# Tuning a nanobody against methionine sulfoxide reductase MsrB

A binder for this site on peptide methionine sulfoxide reductase MsrB has to handle mixed chemistry. Aromatic rings offer nonpolar surface, glycine-rich loop segments offer backbone for hydrogen bonding, and several arginines bring positive charge that is costly to bury unpaired.

Target sequence: MDKLEKSLDVWRELLSDERFRICRLGGTERAFSGEYYATSVPGVYHCACCDAPLFDSDAKYDAGCGWPSYFQPVAASALTSRDDYSHGMHRIEVLCARCDAHLGHVFPDGPPPTGLRYCINSASLRLKPRDEG

Starting nanobody (VHH): QVQLQESGGGLVQPGGSLRLSCIASGRTSSILDIGWFRQVPGKERTFVSGINWELGDAYYVNSVKGRFTISRDRAKNTVYLQMNSLKPEDTAVYYCAAVNMNTRREYWGQGTQVTVSS

This is the structural model for those sequences.
């Protein structure tokens, strides 16, 4: 896997303040406000930092959470995960496997086929719309 | 775990004002953000404004900036939406929604009707 590494100073120059805060510093997007919270446009969601493909709109669903939600990534190799013990709770953080951008968290309360809910910051994503066909 | 009860809707003339209230009960310490949505019949609910429960940082969609103000009173477990300079296009059912800080699940109130008409 070709890892992409850049210094925080470089990322600060490349990213908007909000994307930098979320993707590089691990912040959380304001609930309900994200560009992709209610989006139904078909396409592939790429990492906002490194442009790696992360989620397909076919996996997007209305999870009843304040952020866009997916039941699986485009491939298992697209994401990495790690334990997150913040806020007195154990959660699983998900990151872009290529550049380590903070994406959000995964929960075991999702729908079939995976049973997983990837709750993802819109600011970590950039949708590339697919042809309507 | 969290129950939300809206009030303050009604009929108002263009240019008028209303204040909506949303009272939260139950496990209110678990609220991360709370906000307002609105829905016109036959259309999807749309986000209007939100506020961080602990810090009080408010945020708005562009169409209501400068006209609407969201605030919260943690002692009363209440969020307010002050709506000024109301327009006919503000007519909708307004819903209060909260997000749990740990699970990120949404909780919704029942809605309150706002009608802006001459």
């Amino acid at each position: 896997m070709d890892k992409l590494e850049k210094s925080l100073d470089v990322w600060r120059e490349l990213l908007s303040d909000e994307r930098f805060r979320i993707c590089r510093l691990g912040g959380t997007e304001r609930a309900f406000s994200g560009e992709y919270y209610a989006t139904s446009v078909p396409g592939v969601y790429h990492c906002a930092c490194c442009d790696a493909p992360l989620f397909d709109s076919d996996a997007k669903y209305d999870a009843g959470c304040g952020w866009p939600s997916y039941f699986q990534p485009v491939a298992a190799s697209a994401l990495t995960s790690r334990d997150d013990y913040s806020h007195g709770m154990h959660r699983i953080e998900v990151l872009c496997a290529r550049c380590d951008a903070h994406l959000g968290h995964v929960f075991p309360d999702g729908p079939p086929p995976t049973g997983l809910r990837y709750c993802i910051n819109s600011a970590s994503l950039r949708l590339k719309p697919r042809d309507e066909g | 775990q969290v129950q939300l009860q809206e009030s303050g809707g009604g009929l108002v003339q263009p240019g008028g004002s209303l204040r909506l209230s949303c009272i939260a009960s139950g496990r209110t310490s678990s609220i991360l953000d709370i906000g307002w949505f609105r829905q016109v019949p036959g259309k999807e609910r749309t986000f209007v404004s939100g506020i961080n429960w602990e810090l009080g940082d408010a945020y708005y969609v562009n169409s209501v900036k400068g006209r609407f103000t969201i605030s919260r009173d943690r002692a009363k477990n209440t969020v307010y939406l002050q709506m000024n300079s109301l327009k006919p296009e503000d007519t909708a059912v307004y819903y209060c929604a909260a997000v749990n800080m740990n699970t990120r699940r949404e909780y919704w109130g029942q809605g309150t009707q706002v009608t802006v008409s001459s």

All structures and outcomes here were computed, with no assay behind them. Residues are numbered sequentially along each chain, not by an antibody scheme. Every change was made in the nanobody, and each step was compared with the parent, the best design up to that point.

## Step 1: D33T/V99I

In CDR1, Asp33 lay against the target's Ala31 and hydrogen-bonded to its backbone. In CDR3, Val99 touched the target's Phe32 and Trp67. The variant was a far poorer predicted binder, with no reliable pose. Threonine may have missed the hydrogen bond, or isoleucine may have crowded the rings.

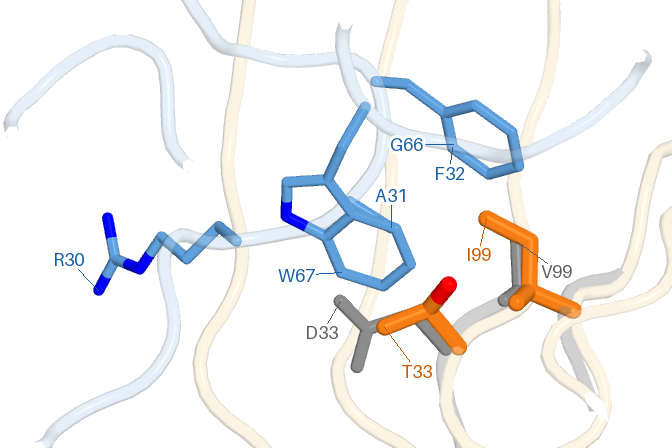
V99I and D33T laid onto the parent's pose near the target's Ala31, Phe32 and Trp67, with old side chains gray, new ones orange and target residues blue. These views use one predicted model apiece and draw its polar contacts as dashes; some don't hold up in repeat predictions, and the text doesn't count them.

## Step 2: Y59H/A97P

Tyr59 in CDR2 rested on the target's Arg30 and Ser33 and hydrogen-bonded to the Ala31 backbone, while Ala97 in CDR3 met the target's Phe32. The modelled interface deteriorated sharply, leaving the placement uncertain. Histidine has less reach than tyrosine and proline constrains the backbone, so either could have been responsible.

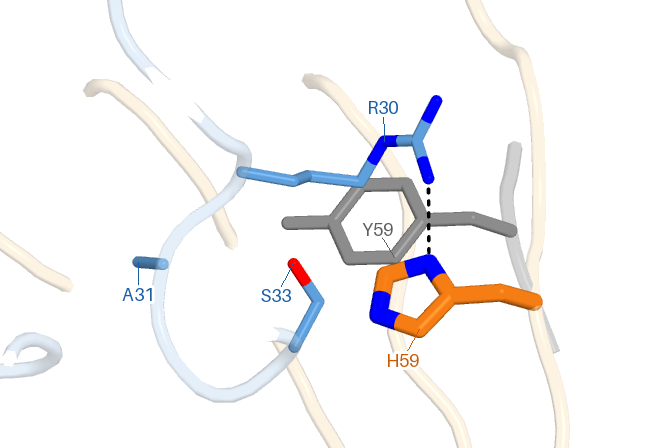
Y59H with the target's Arg30, Ala31 and Ser33.

## Step 3: A97N/R105W

Ala97 sat against the target's Phe32. Arg105 in CDR3 formed a salt bridge with the target's Asp109, hydrogen-bonded to the backbones of Ala63 and Asp109, and leaned on the like-charged Arg117. This pair ranked far worse and could not be placed with confidence. A polar amide beside the phenyl ring and a bulky indole at 105 were both plausible liabilities.

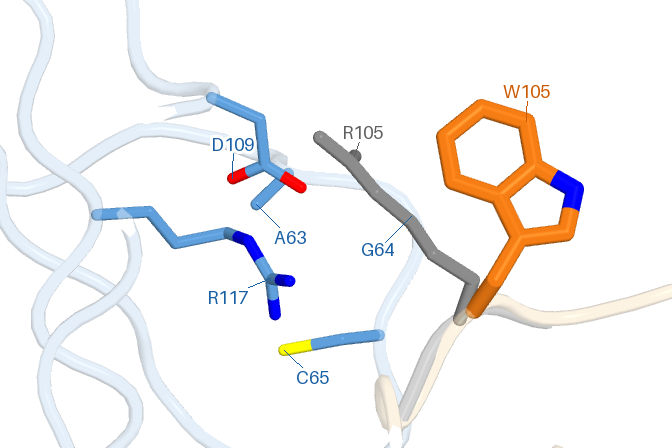
R105W laid onto the parent's pose near the target's Ala63, Asp109 and Arg117.

## Step 4: A58P/M101E

Ala58 in CDR2 only grazed the target's Arg30, as Met101 in CDR3 did the target's Arg91. The result was a better predicted binder and became the parent. Pro58 still grazed Arg30, and Glu101 lightly touched the target's His87 and Arg91. Such faint contacts do not explain the gain, though an acid might suit this positive neighbourhood.

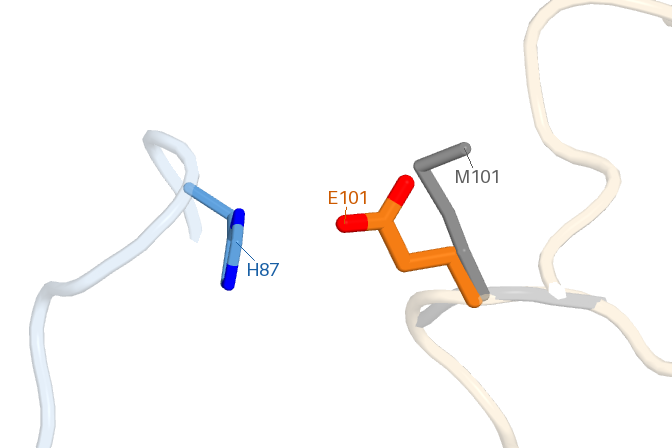
M101E with the target's His87.

## Step 5: N102D/R104G

In CDR3, Asn102 touched the target's Met89. Arg104 lay across the target's Trp67, Phe107 and Cys119, with its charge close to Arg91. The changes were predicted to be advantageous, and both were carried forward.

Asp102 kept the Met89 contact, and Gly104 made a backbone-to-backbone hydrogen bond with the target's Gly66. Arg105 lost its bond to the target's Asp109 backbone. Removing the long cation probably eased repulsion and let the main chain approach, although the aspartate may also have contributed.

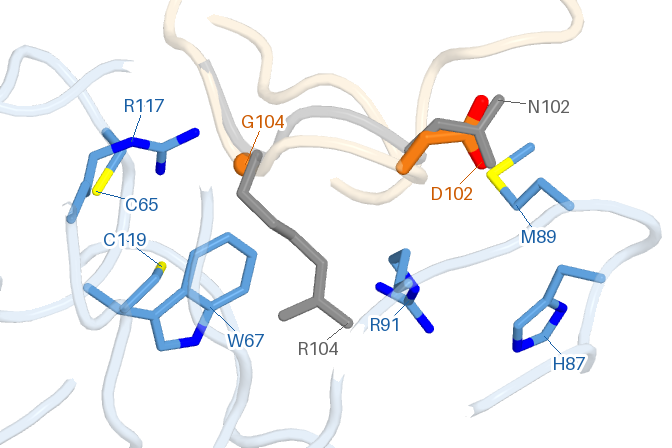
R104G and N102D with the target's Trp67, Met89, Arg91 and Cys119.

## Step 6: V99L/E106L

Val99 now touched the target's Ala31, Phe32 and Trp67. Glu106 in CDR3 fitted against the target's Phe32, Gly64 and Cys65, hydrogen-bonding to Tyr37 and, backbone to backbone, to Gly64. The two leucines were predicted to be severely damaging, and no dependable pose emerged. Leucine cannot replace a carboxylate's hydrogen bond, and it may also have been too large at 99.

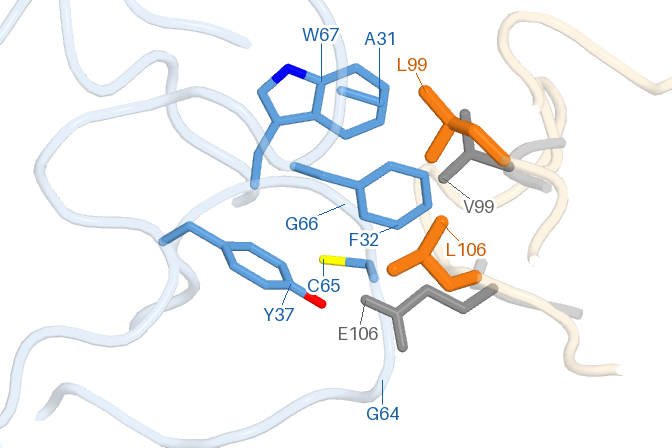
E106L and V99L laid onto the parent's pose near the target's Phe32, Tyr37, Gly64 and Trp67.

## Step 7: L32F/R105A

Leu32 in CDR1 touched the target's Trp67. Arg105 still bonded to the target's Ala63 backbone, paired with Asp109 and leaned on Arg117. The variant ranked about level with the parent, which stayed.

The nanobody's Phe32 reached the target's Thr28, Arg30 and Trp67, while Ala105 merely brushed Gly64 and Cys65. The target's Arg30 also gained a salt bridge from Asp33 and a contact from Asn52. Either these gains offset the lost Asp109 bridge, or that bridge was worth little beside a like-charged neighbour.

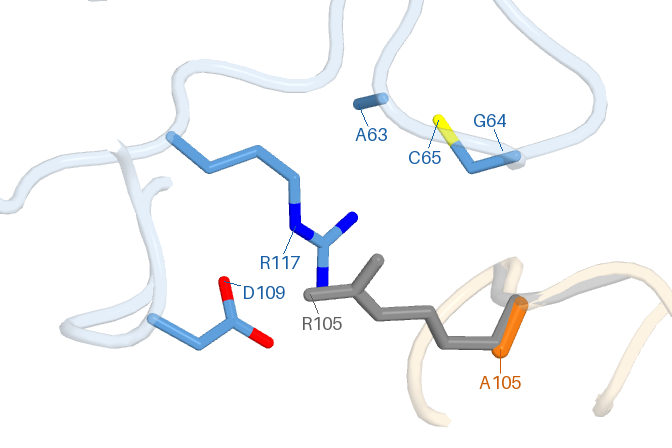
R105A with the target's Gly64, Cys65, Asp109 and Arg117.

## Step 8: Y59T/E106T

Tyr59 hydrogen-bonded to the target's Ala31 backbone, and Glu106 to the target's Tyr37. With threonine at both positions, the design ranked far worse and its pose was uncertain. Threonine can form hydrogen bonds, but was probably too short to reach one or both partners.

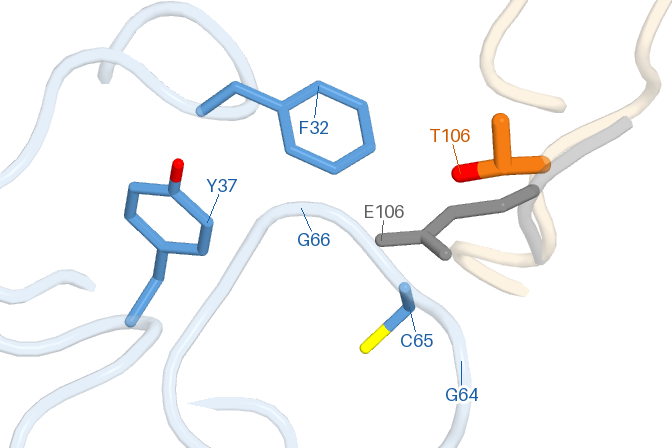
E106T with the target's Phe32, Tyr37 and Gly64.

## Step 9: Y59R/T103S

Tyr59 covered the target's Arg30 and Ser33, while Thr103 in CDR3 used its backbone to hydrogen-bond to the target's Arg117. A much poorer predicted binder resulted, lacking a trustworthy pose. Serine could in principle keep a backbone bond, so suspicion fell on exchanging the ring for a positive charge beside Arg30.

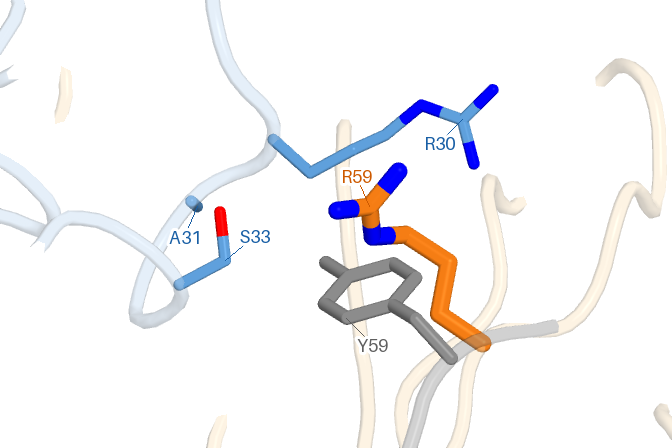
Y59R with the target's Arg30, Ala31 and Ser33.

## Step 10: A98P/E106T

Ala98 in CDR3 scarcely reached the target's Phe32, whereas Glu106 pressed against it and bonded to Tyr37. The modelled interface deteriorated badly, with no convincing placement. This echoed the earlier E106T variant, but proline could also have distorted the base of the loop.

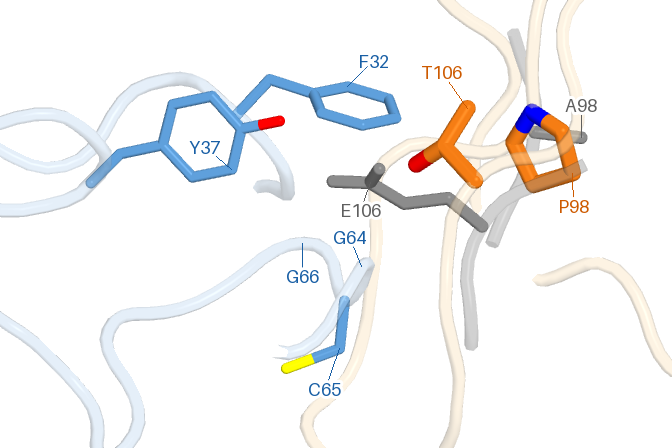
E106T and A98P laid onto the parent's pose near the target's Phe32, Tyr37 and Gly64.

## Step 11: L32F/T103S

Leu32 contacted the target's Trp67, and the Thr103 backbone bonded to the target's Arg117. The pair was predicted to be tolerated, with no clear gain, and was not kept.

The new phenylalanine again reached the target's Thr28, Arg30 and Trp67, and Ser103 preserved the backbone bond. Arg105 lost its Ala63 bond and Asp109 bridge, along with its proximity to Arg117. Serine's acceptability here pointed to Y59R as the main problem in step 9.

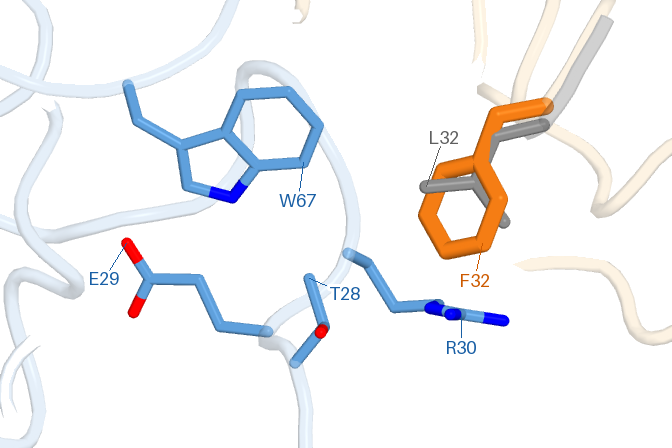
L32F with the target's Thr28, Arg30 and Trp67.

## Step 12: D33W/G104F

Asp33 hydrogen-bonded to the target's Ala31 backbone, and Gly104 to that of Gly66. The two aromatic replacements ranked far worse, and the complex could not be modelled reliably. Large rings may have obstructed either close approach to the target's main chain.

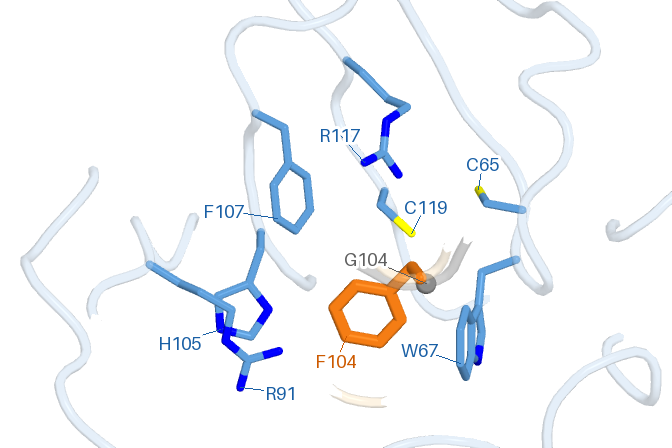
G104F laid onto the parent's pose near the target's Trp67, Arg91, Phe107 and Arg117.

## Step 13: Y59F/E106W

The parent's Tyr59 bonded to the target's Ala31 backbone, and Glu106 to Tyr37 and Gly64. These changes were predicted to be highly damaging and left the pose in doubt. Phenylalanine lacks only tyrosine's hydroxyl, but that group's importance could not be separated from the effect of replacing an acid with a large indole.

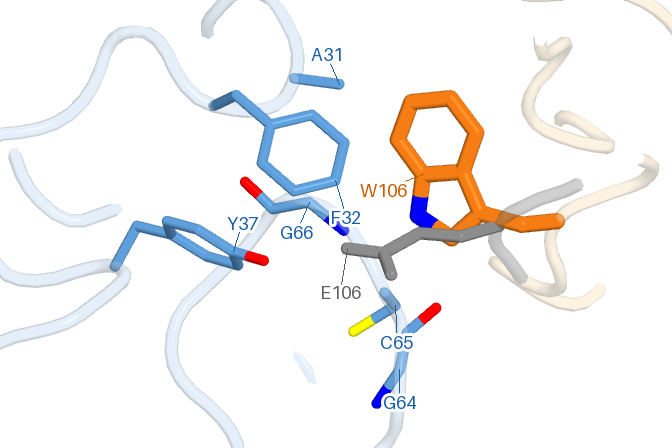
E106W with the target's Phe32, Tyr37, Gly64 and Cys65.

## Step 14: L32G/D102I

Leu32 lay on the target's Trp67, and Asp102 on the target's Met89. The modelled interface improved, making this variant the parent.

Gly32 had no steady contact, but Asp33 gained a salt bridge with the target's Arg30. Ile102 spread across the target's His87, Met89 and Arg91, and its backbone hydrogen-bonded to Arg91. A branched hydrocarbon plausibly suited the methionine and the arginine's nonpolar stem, while glycine may have let CDR1 settle differently. Neither change was tested alone.

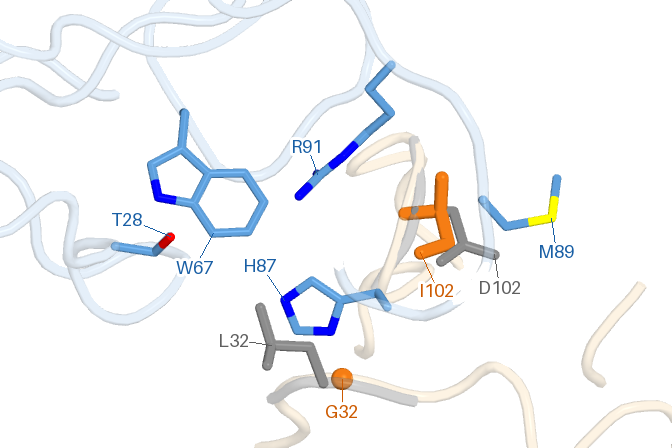
D102I and L32G with the target's Trp67, His87, Met89 and Arg91.

## Step 15: I102M/R105W

Ile102 covered the target's His87, Met89 and Arg91, while Arg105 by now only skimmed the target's Gly64 and Cys65. The variant ranked far below the parent, without a credible pose. Flexible methionine may have fitted less snugly, but R105W also appeared in step 3, making its bulk a shared suspect.

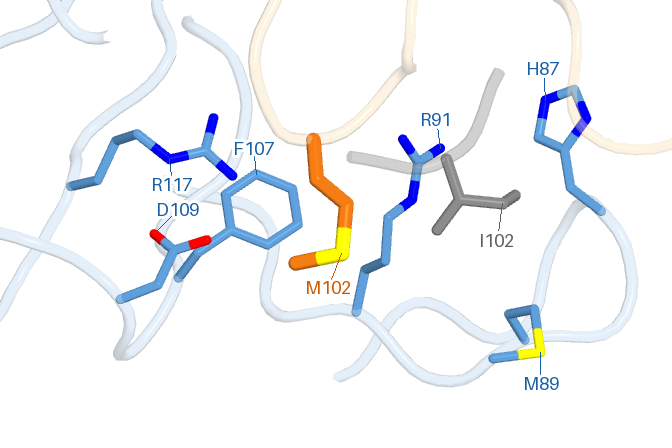
I102M laid onto the parent's pose near the target's His87, Met89 and Arg91.

## Step 16: Y59R/E106R

Tyr59 lay along the target's Arg30 and Ser33, and Glu106 bonded to the target's Tyr37. Two arginines made a far poorer predicted binder with no secure placement. They probably disrupted the existing hydrogen bonds while adding positive charge to an arginine-rich site.

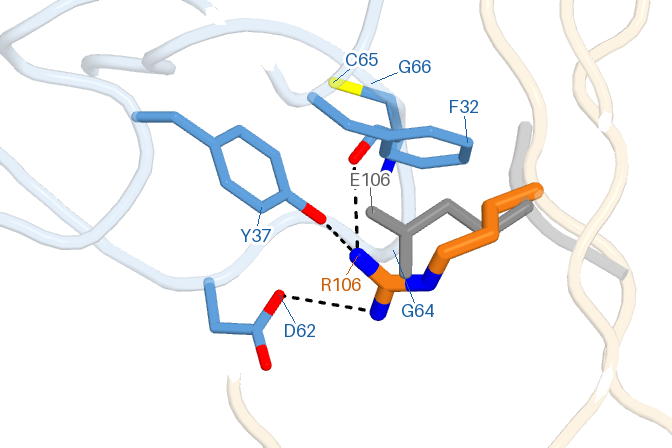
E106R with the target's Phe32, Tyr37, Asp62 and Gly64.

## Step 17: Y59L/G104I

Tyr59 and Gly104 bonded to the target's backbone at Ala31 and Gly66, respectively. The modelled interface deteriorated greatly, and the pose became unreliable. Leucine offers no hydroxyl, and isoleucine may have hindered the close backbone approach that glycine allowed.

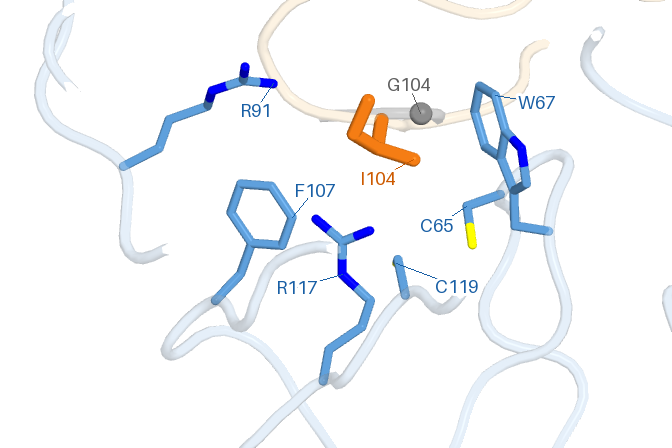
G104I with the target's Cys65, Trp67, Phe107 and Arg117.

## Step 18: D33T/R105L

Asp33 paired with the target's Arg30, touched Ala31 and bonded to its backbone. Arg105 made only glancing contact with the target's Gly64 and Cys65. This variant ranked worse and was set aside.

Thr33 touched the target's Ala31 and Phe32 but made neither polar interaction. Leu105 met the target's Arg117 and Thr103 reached Phe107, while Ala97 lost contact with the target's Phe32. The added packing apparently did not repay the losses, though the two changes were not separated.

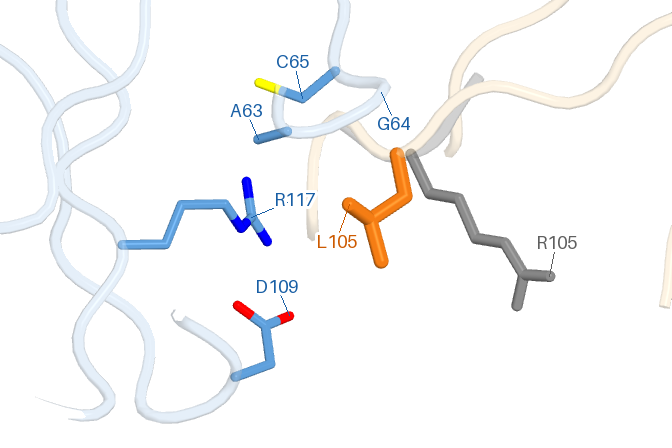
R105L with the target's Gly64, Cys65, Asp109 and Arg117.

## The resulting design

The best design came from step 14 and differed from the start by L32G/A58P/M101E/N102I/R104G. It was a far better predicted binder than the starting nanobody, with a confidently modelled interface.

Final sequence: QVQLQESGGGLVQPGGSLRLSCIASGRTSSIGDIGWFRQVPGKERTFVSGINWELGDPYYVNSVKGRFTISRDRAKNTVYLQMNSLKPEDTAVYYCAAVNEITGREYWGQGTQVTVSS

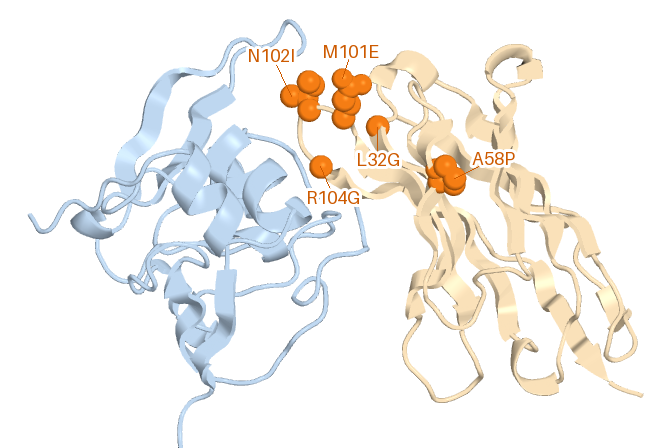
The final complex, with the target pale blue, the nanobody pale orange and side chains that differ from the start as orange spheres.

## What this target wants from a binder

Because changes came in pairs, preferences at single positions remain inferences. The predictions favor a nonpolar cradle for the target's Phe32, built from framework Phe37 and Phe47 (never varied) and the compact Ala97 and Val99. Around it, they favor Asp33 for the target's Arg30 and Ala31, Tyr59 for Arg30, Ala31 and Ser33, and Glu106 for Tyr37 and Gly64. Every variant that altered one of these three polar residues ranked lower.

In CDR3, the predictions favor branched, nonpolar Ile102 against the target's His87, Met89 and Arg91, threonine or serine at 103 for the backbone bond to Arg117, and glycine at 104 beside Gly66. Pro58 and Glu101 were retained at the fringe, with unclear roles. Position 32 was permissive, and the salt bridge from 105 appeared dispensable.

The predictions argue against positive charge next to the target's arginines, bulk at 104, tryptophan at 33 or 105, enlargement at 97 or 99, proline at 97 or 98, and giving up well-placed hydrogen bonds for extra nonpolar contact.